User: The target is a VOC domain-containing protein from Bacteria candidate phyla.

Target sequence: MKSNVAHIYLYVSDLKNSYGFYSKFLTFLDYRETVNKDWGFAFNNGGTSIWFEKARPGYVEKGYHRKRIGLNHLAFRVNSKEEVDKFYTEFLNANEIPTLYETPKPFPEYEEGYYAVYFEDPDRIKLEVAYYP

Starting antibody Fv, numbered sequentially along each chain: VH: DVQLQESGPSLVKPSQTLSLTCSVTGDSISIRLWSWIRKFPGNRLEYMGYVDTLGDTYYNPSLKSRISITRDTSKNQYYLDLNSVTTEDTATYYCANLKNGYWGQGTLVTVSA VL: DIVLTQSPATLSVTPGNSVSLSCRASQSVLNAVHWYQQKSHESPRLLIKYASTRVSGIPSRFRGRGRGTRFRLSINSVETEDFGMYFCQQKFRNNRTFGGGTKLEIK

Predicted complex (target, then binder):
């Protein structure tokens, strides 16, 4: 039996802010918007859906922190080093989104040919767009 | 329309801290990356640093021991502090959003005894 | 830091002639170079962003090209209002630097 991740569901602190970020980000990666309601939104690329909802009162103030138990980061695979560079130039840099770890760059200590860019969403959720050879 | 205006002293003595304010109208400072740039006599430009949409900063390594950039989103202002100035810090100082080409008019700060 | 070297330092031209300004980066910056014009007593004016994209309202005689480490700004048929300083600026990753500038002056 084999399976794939069907969807990921994220709480966000501000639905409008996150929609402004994720609609551009995910559309660049050829996701399509499938849900847009007062309570949340979702995008799908034909394989995996990504869902977003505003965190409930009382849970927004603690915020997200990637060093707490839970999600460290979310990674998106692309098909070449050139696609990572295109994502960087046409989305991240064009929208003044700073990157982490001086990326895009290779990480030969992990695997030869691996090439990635790391960045954050409005809640500082760590995101990665990468080529895995 | 987005407008930027630098304000602060035009004369600072050596060893003091140069402090400038950029007041922004027409947009919230929390949604953009904001920079400080200076132009020396002789027309050389130096990028000093930025504050980003999350409030994180980047500083030019040549300045990083002396520079601080902060913001106050409630006043829609961001600030430059440059410590321990010398006469070599005499320049016209600009606040800017480089992506959209928004610049203030610039303010000349002279450092002299 | 990424060093941008602009050449020539000064370029004298008769109006109506064409010129080309050079900017070389010490390492690849992909397409992340902007071109600015600064006239006397004015703030810098963004002409070209991301190597080749002309900003709205900039005349078509201004053209940018390049990628990696070599970038050029061309001005076809220079007009009298074009005289002044021209700067390249790189915006790769978090690093930001300006080139030393090229002065475009009347011959």
């Amino acid at each position: 039996m084999k399976s794939n991740v069907a969807h990921i569901y994220l709480y966000v602190s501000d639905l409008k802010n996150s929609y402004g970020f994720y609609s551009k980000f995910l559309t660049f990666l050829d996701y399509r918007e499938t849900v847009n309601k007062d309570w949340g939104f979702a995008f799908n690329n034909g394989g995996t859906s990504i869902w977003f909802e505003k965190a409930r009162p009382g849970y927004v103030e603690k915020g997200y922190h990637r060093k707490r138990i839970g999600l460290n980061h979310l990674a998106f695979r692309v098909n070449s080093k050139e696609e990572v560079d295109k994502f960087y130039t046409e989305f991240l840099n064009a929208n003044e989104i700073p990157t982490l770890y001086e990326t895009p760059k290779p990480f030969p200590e992990y695997e030869e040919g691996y090439y990635a860019v790391y960045f954050e969403d409005p809640d500082r959720i760590k995101l990665e767009v990468a080529y895995y050879p | 329309d987005v407008q930027l205006q630098e304000s602060g002293p035009s004369l600072v003595k050596p060893s003091q801290t140069l402090s400038l304010t950029c007041s922004v109208t027409g947009d919230s400072i929390s949604i953009r990356l904001w920079s400080w740039i200076r132009k020396f006599p002789g027309n050389r430009l130096e990028y000093m640093g930025y504050v980003d949409t999350l409030g994180d900063t980047y500083y030019n390594p040549s300045l990083k021991s002396r520079i601080s950039i902060t913001r106050d989103t409630s006043k829609n202002q961001y600030y430059l502090d440059l410590n321990s100035v010398t006469t070599e810090d005499t320049a016209t100082y600009y606040c800017a959003n480089l992506k959209n080409g928004y610049w203030g008019q610039g303010t000349l700060v002279t450092v002299s005894a | 830091d990424i060093v941008l070297t602009q050449s020539p330092a000064t370029l004298s031209v008769t109006p109506g002639n064409s010129v080309s300004l050079s900017c070389r980066a010490s390492q690849s910056v992909l397409n992340a170079v902007h071109w600015y014009q600064q006239k006397s007593h004015e703030s810098p004016r963004l002409l070209i962003k991301y190597a080749s994209t002309r900003v709205s309202g900039i005349p078509s005689r201004f053209r940018g090209r390049g990628r990696g480490t070599r970038f050029r700004l061309s001005i076809n048929s220079v007009e009298t209002e074009d005289f002044g300083m021209y700067f390249c600026q790189q915006k790769f990753r978090n690093n930001r630097t300006f080139g030393g500038g090229t002065k475009l002056e009347i011959k």

Every structure and outcome here is a computed prediction, not an experimental measurement.

What does VL R93G, in CDR-L3, do?

Reply: The modelled interaction gets much weaker, and the starting design remains the baseline. VL R93 lies against target E102 and T103 and hydrogen-bonds to the main chain of target E102 and P104, while its own backbone bonds to target Y88. With glycine, no reliable binding arrangement emerges. Removing the side chain and loosening the loop probably costs an anchor.

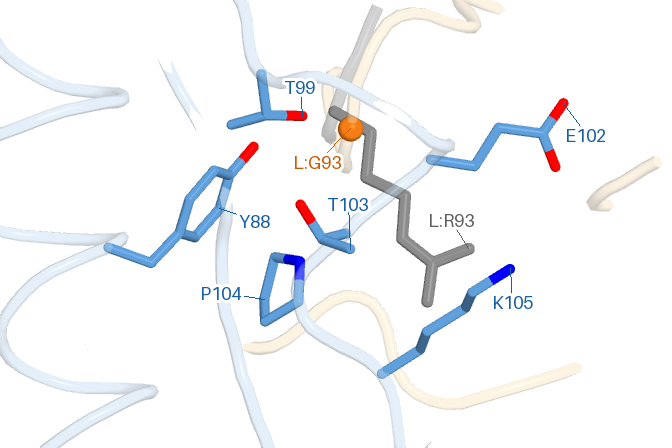
VL R93G near target Y88, T99 and E102 to K105, with the old side chain gray, the new one orange and the target's residues blue. The close-ups each come from a single predicted structure, whose polar contacts are dashed; a bond that most other predictions lack is treated as absent in the text.

User: What about VL K91R, in the same loop?

Reply: This strengthens the modelled interaction and becomes the baseline. Like the lysine, the arginine hydrogen-bonds to target N93, and its backbone now also bonds to target Y88. Elsewhere, VL F92 gains contact with target P104, and VH L54 with target R124. Arginine keeps the positive charge in a broader group, which may help the whole Fv settle against the target.

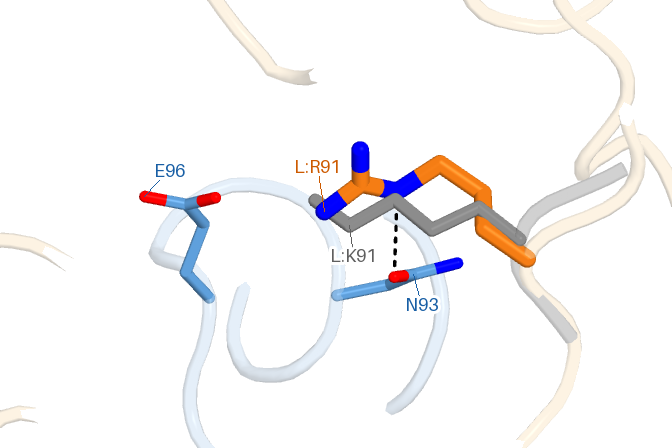
VL K91R with target N93 and E96.

User: How does VL Y50K, in CDR-L2, fare?

Reply: The modelled interaction is stronger again, so K50 is carried forward. The tyrosine rests on target N93 and bonds to its backbone, whereas the lysine only grazes target T89. VH K99 also loses its packing on target A94, and VL R91 one bond to target N93. These contacts do not explain the gain, though a positive charge may suit the nearby target E90.

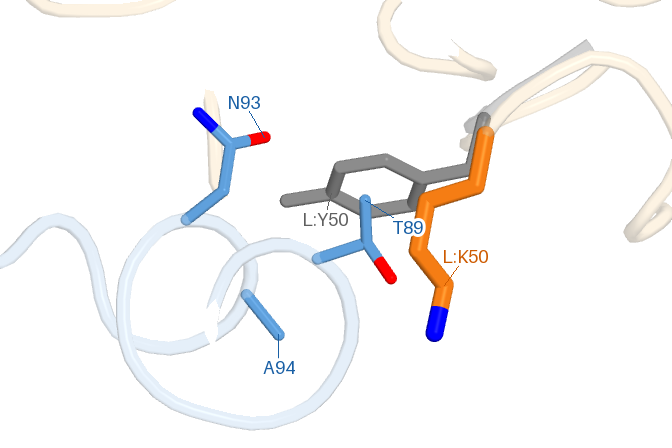
VL Y50K with target T89, N93 and A94.

User: And VL A32R, in CDR-L1?

Reply: It weakens the modelled interaction sharply and is dropped. The alanine just brushes target N93, and with arginine the complex has no dependable predicted structure. A long, charged side chain probably cannot fit so close to the target's helix.

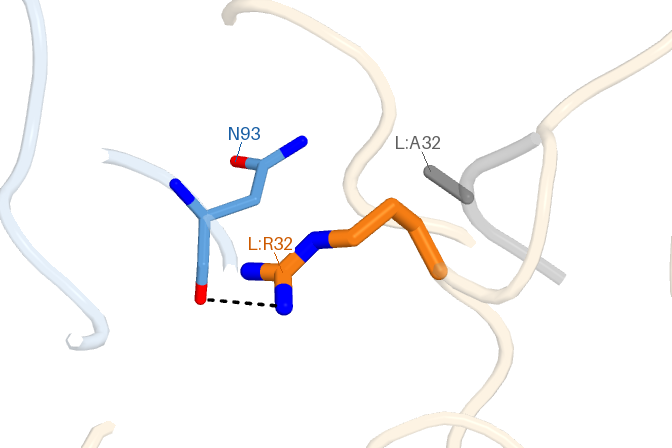
VL A32R beside target N93.

User: What happens with VH L54H, in CDR-H2?

Reply: The modelled interaction is about unchanged, so leucine stays. It packs against target E120, P122 and R124, with a backbone hydrogen bond to R124. Histidine keeps the P122 and R124 contacts but trades the E120 packing for a bond to the main chain of target D121, apparently an even exchange.

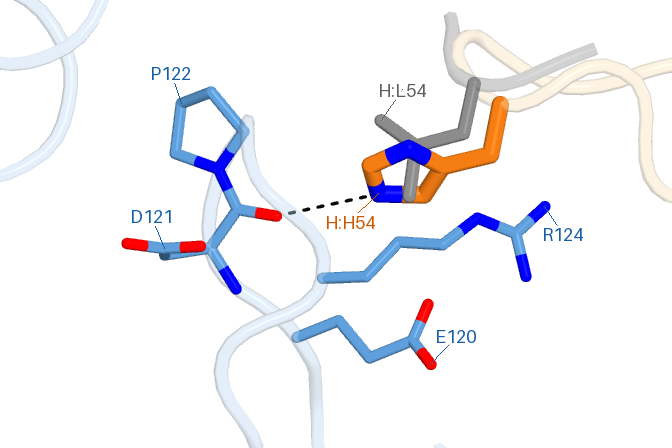
VH L54H with target E120, D121, P122 and R124.

User: And VH L54N?

Reply: Here the modelled interaction becomes far weaker, and the baseline holds. Asparagine makes only glancing contact with target E120, P122 and R124, and the backbone bond to R124 is gone. Small and polar, it seems unable to cover this patch as leucine or a histidine ring does.

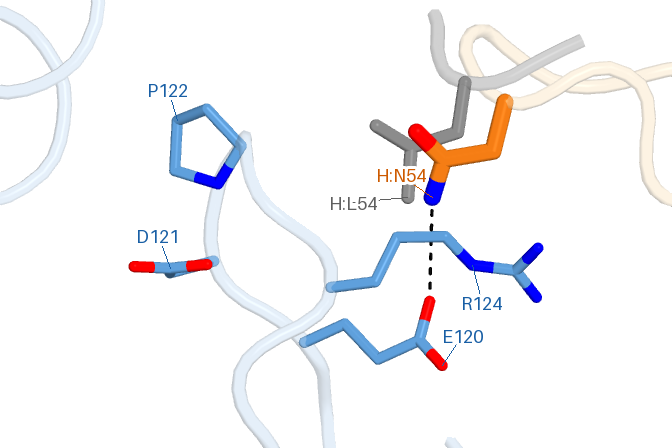
VH L54N with target E120, D121, P122 and R124.

User: What does VH L54Y give?

Reply: A weaker modelled interaction, so it is not kept. Tyrosine packs on target P98, E120 and R124 and bonds to the main chain of target E120 and D121, but loses leucine's contact with P122 and backbone bond to R124. VH Y50 and VL N94 also come away from target P98, and VL F92 from target P104. The larger ring appears to make its own contacts at the expense of others.

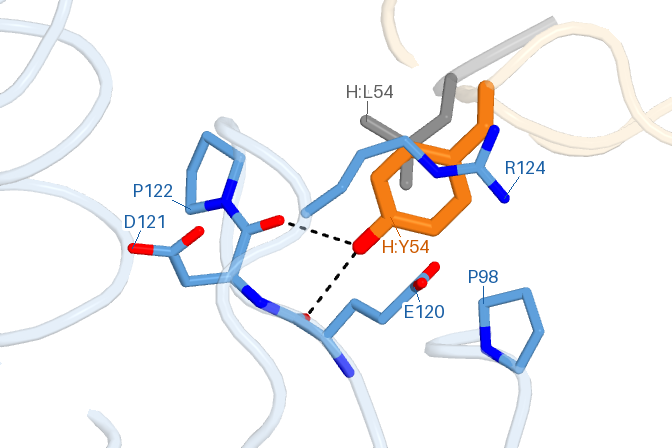
VH L54Y with target P98, E120, D121, P122 and R124.

User: How about VH K99Q, in CDR-H3?

Reply: The modelled interaction weakens, and lysine stays. In the baseline it packs on target N95 and E96, hydrogen-bonds to N95, and bonds through its backbone to E96. Glutamine keeps the packing but replaces both bonds with one to the main chain of target A94. Losing a positive charge beside the acidic E96 probably hurts too.

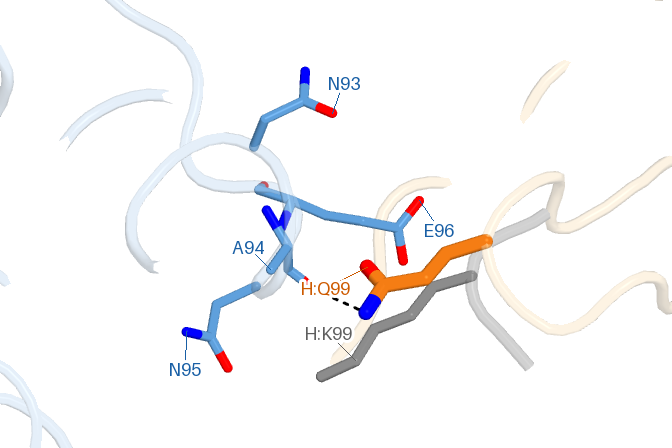
VH K99Q with target N93, A94, N95 and E96.

User: What is the effect of VL N94T, in CDR-L3?

Reply: It leaves the modelled interaction much weaker and is discarded. The asparagine sits against target P98 and hydrogen-bonds to the backbone of target T99. The threonine design has no trustworthy placement on the target. Threonine is also polar, but it is shorter and branches near the backbone, so it may miss that bond or distort the loop.

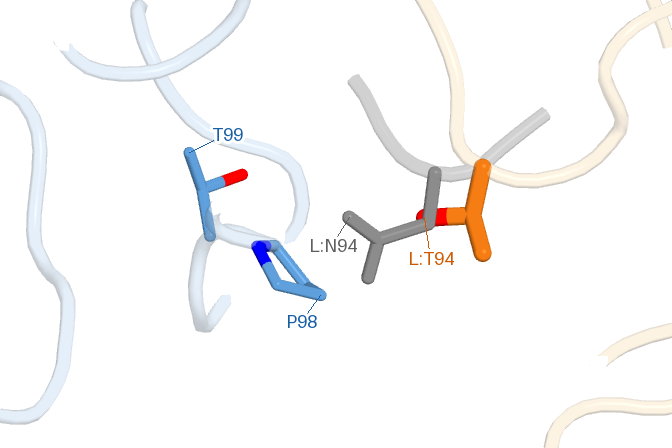
VL N94T, overlaid on the baseline's pose, with target P98 and T99.

User: And VH L98H, in CDR-H3?

Reply: The modelled interaction loses a great deal of strength, so the baseline is unaltered. Leucine hardly touches target E96, yet histidine leaves no convincing bound structure. So little contact cannot account for this. The leucine may instead support its loop, where VH N97 and K99 both bond to target E96.

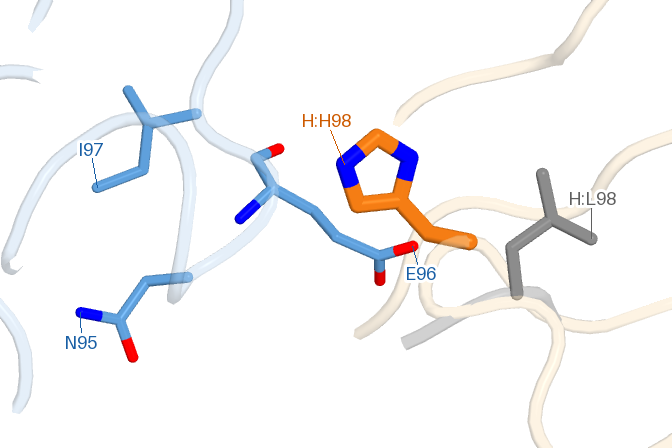
VH L98H, overlaid on the baseline's pose, with target N95, E96 and I97.

User: What about VL A32V, in CDR-L1?

Reply: With valine the modelled interaction grows stronger, and this design becomes the baseline. Where alanine only skims target N93, valine packs against both target T89 and N93. Taken with the arginine design, this suggests a small gap that suits a compact nonpolar group but not a long, charged one.

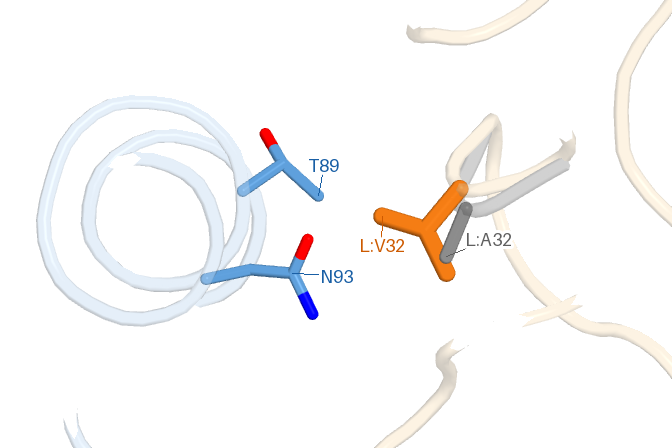
VL A32V with target T89 and N93.

User: How does VH D52F, in CDR-H2, do?

Reply: It makes the modelled interaction weaker, and aspartate is retained. Both residues rest on target P98, so the ring gains no new partner, while VH L54 loses its contact with target P122. Aromatic rings often pair well with proline, but this one may nudge the loop out of place.

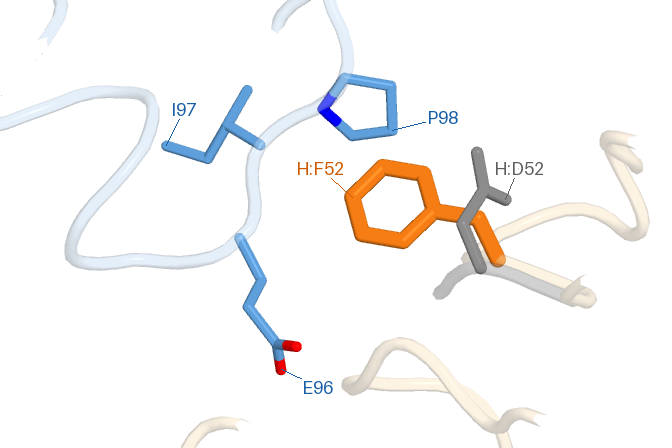
VH D52F with target E96, I97 and P98.

User: What if VL K50Y restores the original tyrosine?

Reply: The modelled interaction stays about level, and the baseline keeps K50. Lysine only brushes target T89 and E90, while tyrosine packs on target N93 and bonds to it and to the backbone of target A94. In exchange, VH K99 loses target N95 and VL V32 loses target T89. Lysine's earlier advantage comes with alanine at VL 32, so the preference seems to depend on that neighbor.

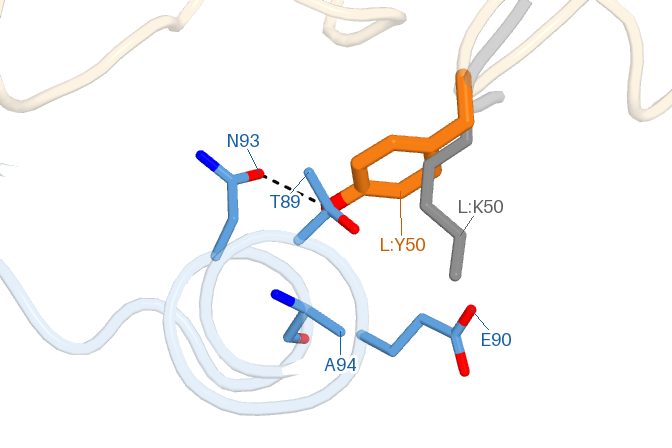
VL K50Y with target T89, E90, N93 and A94.

User: And VH I31L, in CDR-H1?

Reply: There is no real shift in the modelled interaction, so isoleucine remains. Neither residue makes lasting contact with the target, and swapping such similar nonpolar side chains probably disturbs little.

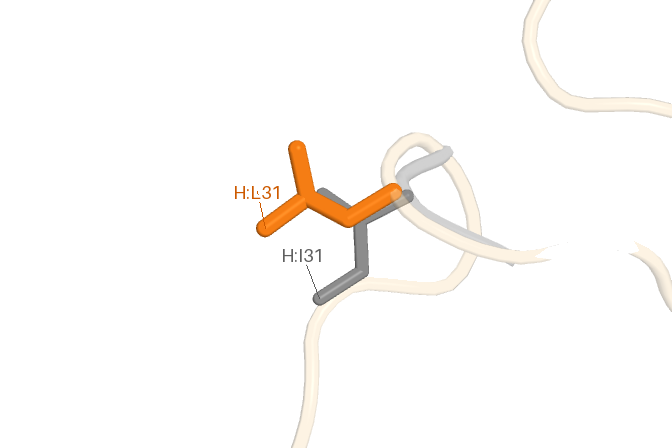
VH I31L, with no target residue close enough to be drawn.

User: What does VH L54H do now that VL V32 is present?

Reply: Once more the modelled interaction is essentially the same, and leucine stays. Histidine again keeps the contacts with target P122 and R124 and exchanges packing on target E120 for a bond to the backbone of target D121. The valine does not appear to alter this trade.

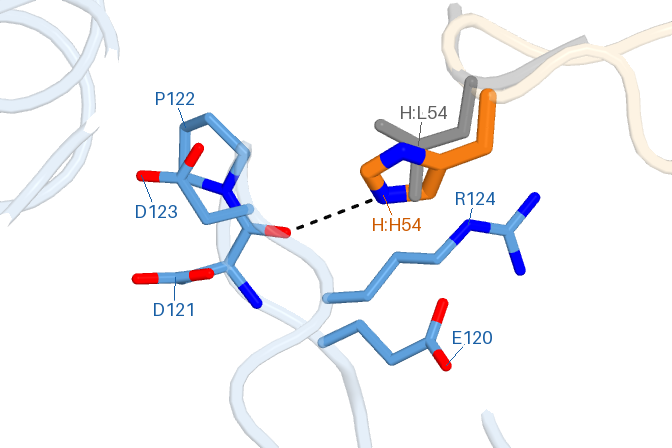
VH L54H with target E120, D121, P122, D123 and R124.

User: Which design is best overall?

Reply: The one carrying VL A32V+Y50K+K91R. Its modelled interaction is much stronger than the starting design's, and its interface is predicted with confidence.

Final sequence: VH: DVQLQESGPSLVKPSQTLSLTCSVTGDSISIRLWSWIRKFPGNRLEYMGYVDTLGDTYYNPSLKSRISITRDTSKNQYYLDLNSVTTEDTATYYCANLKNGYWGQGTLVTVSA VL: DIVLTQSPATLSVTPGNSVSLSCRASQSVLNVVHWYQQKSHESPRLLIKKASTRVSGIPSRFRGRGRGTRFRLSINSVETEDFGMYFCQQRFRNNRTFGGGTKLEIK

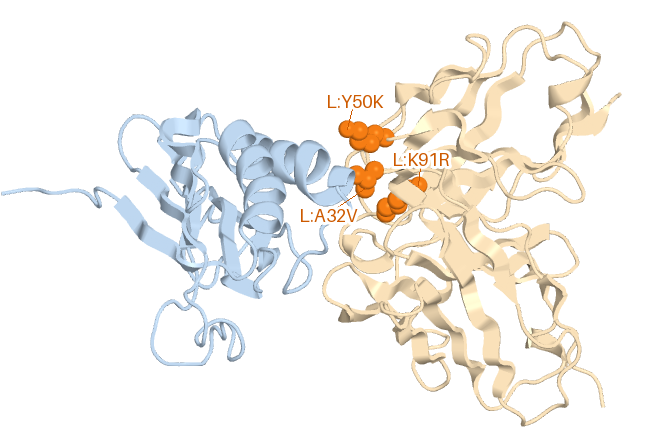
The whole final complex, with the target pale blue, the binder pale orange and the side chains that differ from the start as orange spheres.

User: What does this target want from a binder?

Reply: Along the target's helix from D85 to N93, the predictions favor nonpolar packing from VL L30, V32 and F92, with a compact side chain at VL 32, and arginine over lysine at VL 91. VL 50 takes lysine or tyrosine once V32 is present.

On the target's loop from E96 to P104, they favor keeping VL R93 and N94, whose side chains can bond to exposed backbone. They also favor the positive VH K99 beside target E96, with VH L33 and N97 contacting the same glutamate and VH L98 left intact. Around target P122 and R124, they favor a medium-sized leucine or histidine at VH 54, near the salt bridge from VH D56 to target R124.

The changes to avoid are those that strip or shorten the CDR-L3 anchors, put arginine at VL 32 or histidine at VH 98, neutralize VH K99, place asparagine at VH 54, or add a large aromatic ring at VH 52 or 54.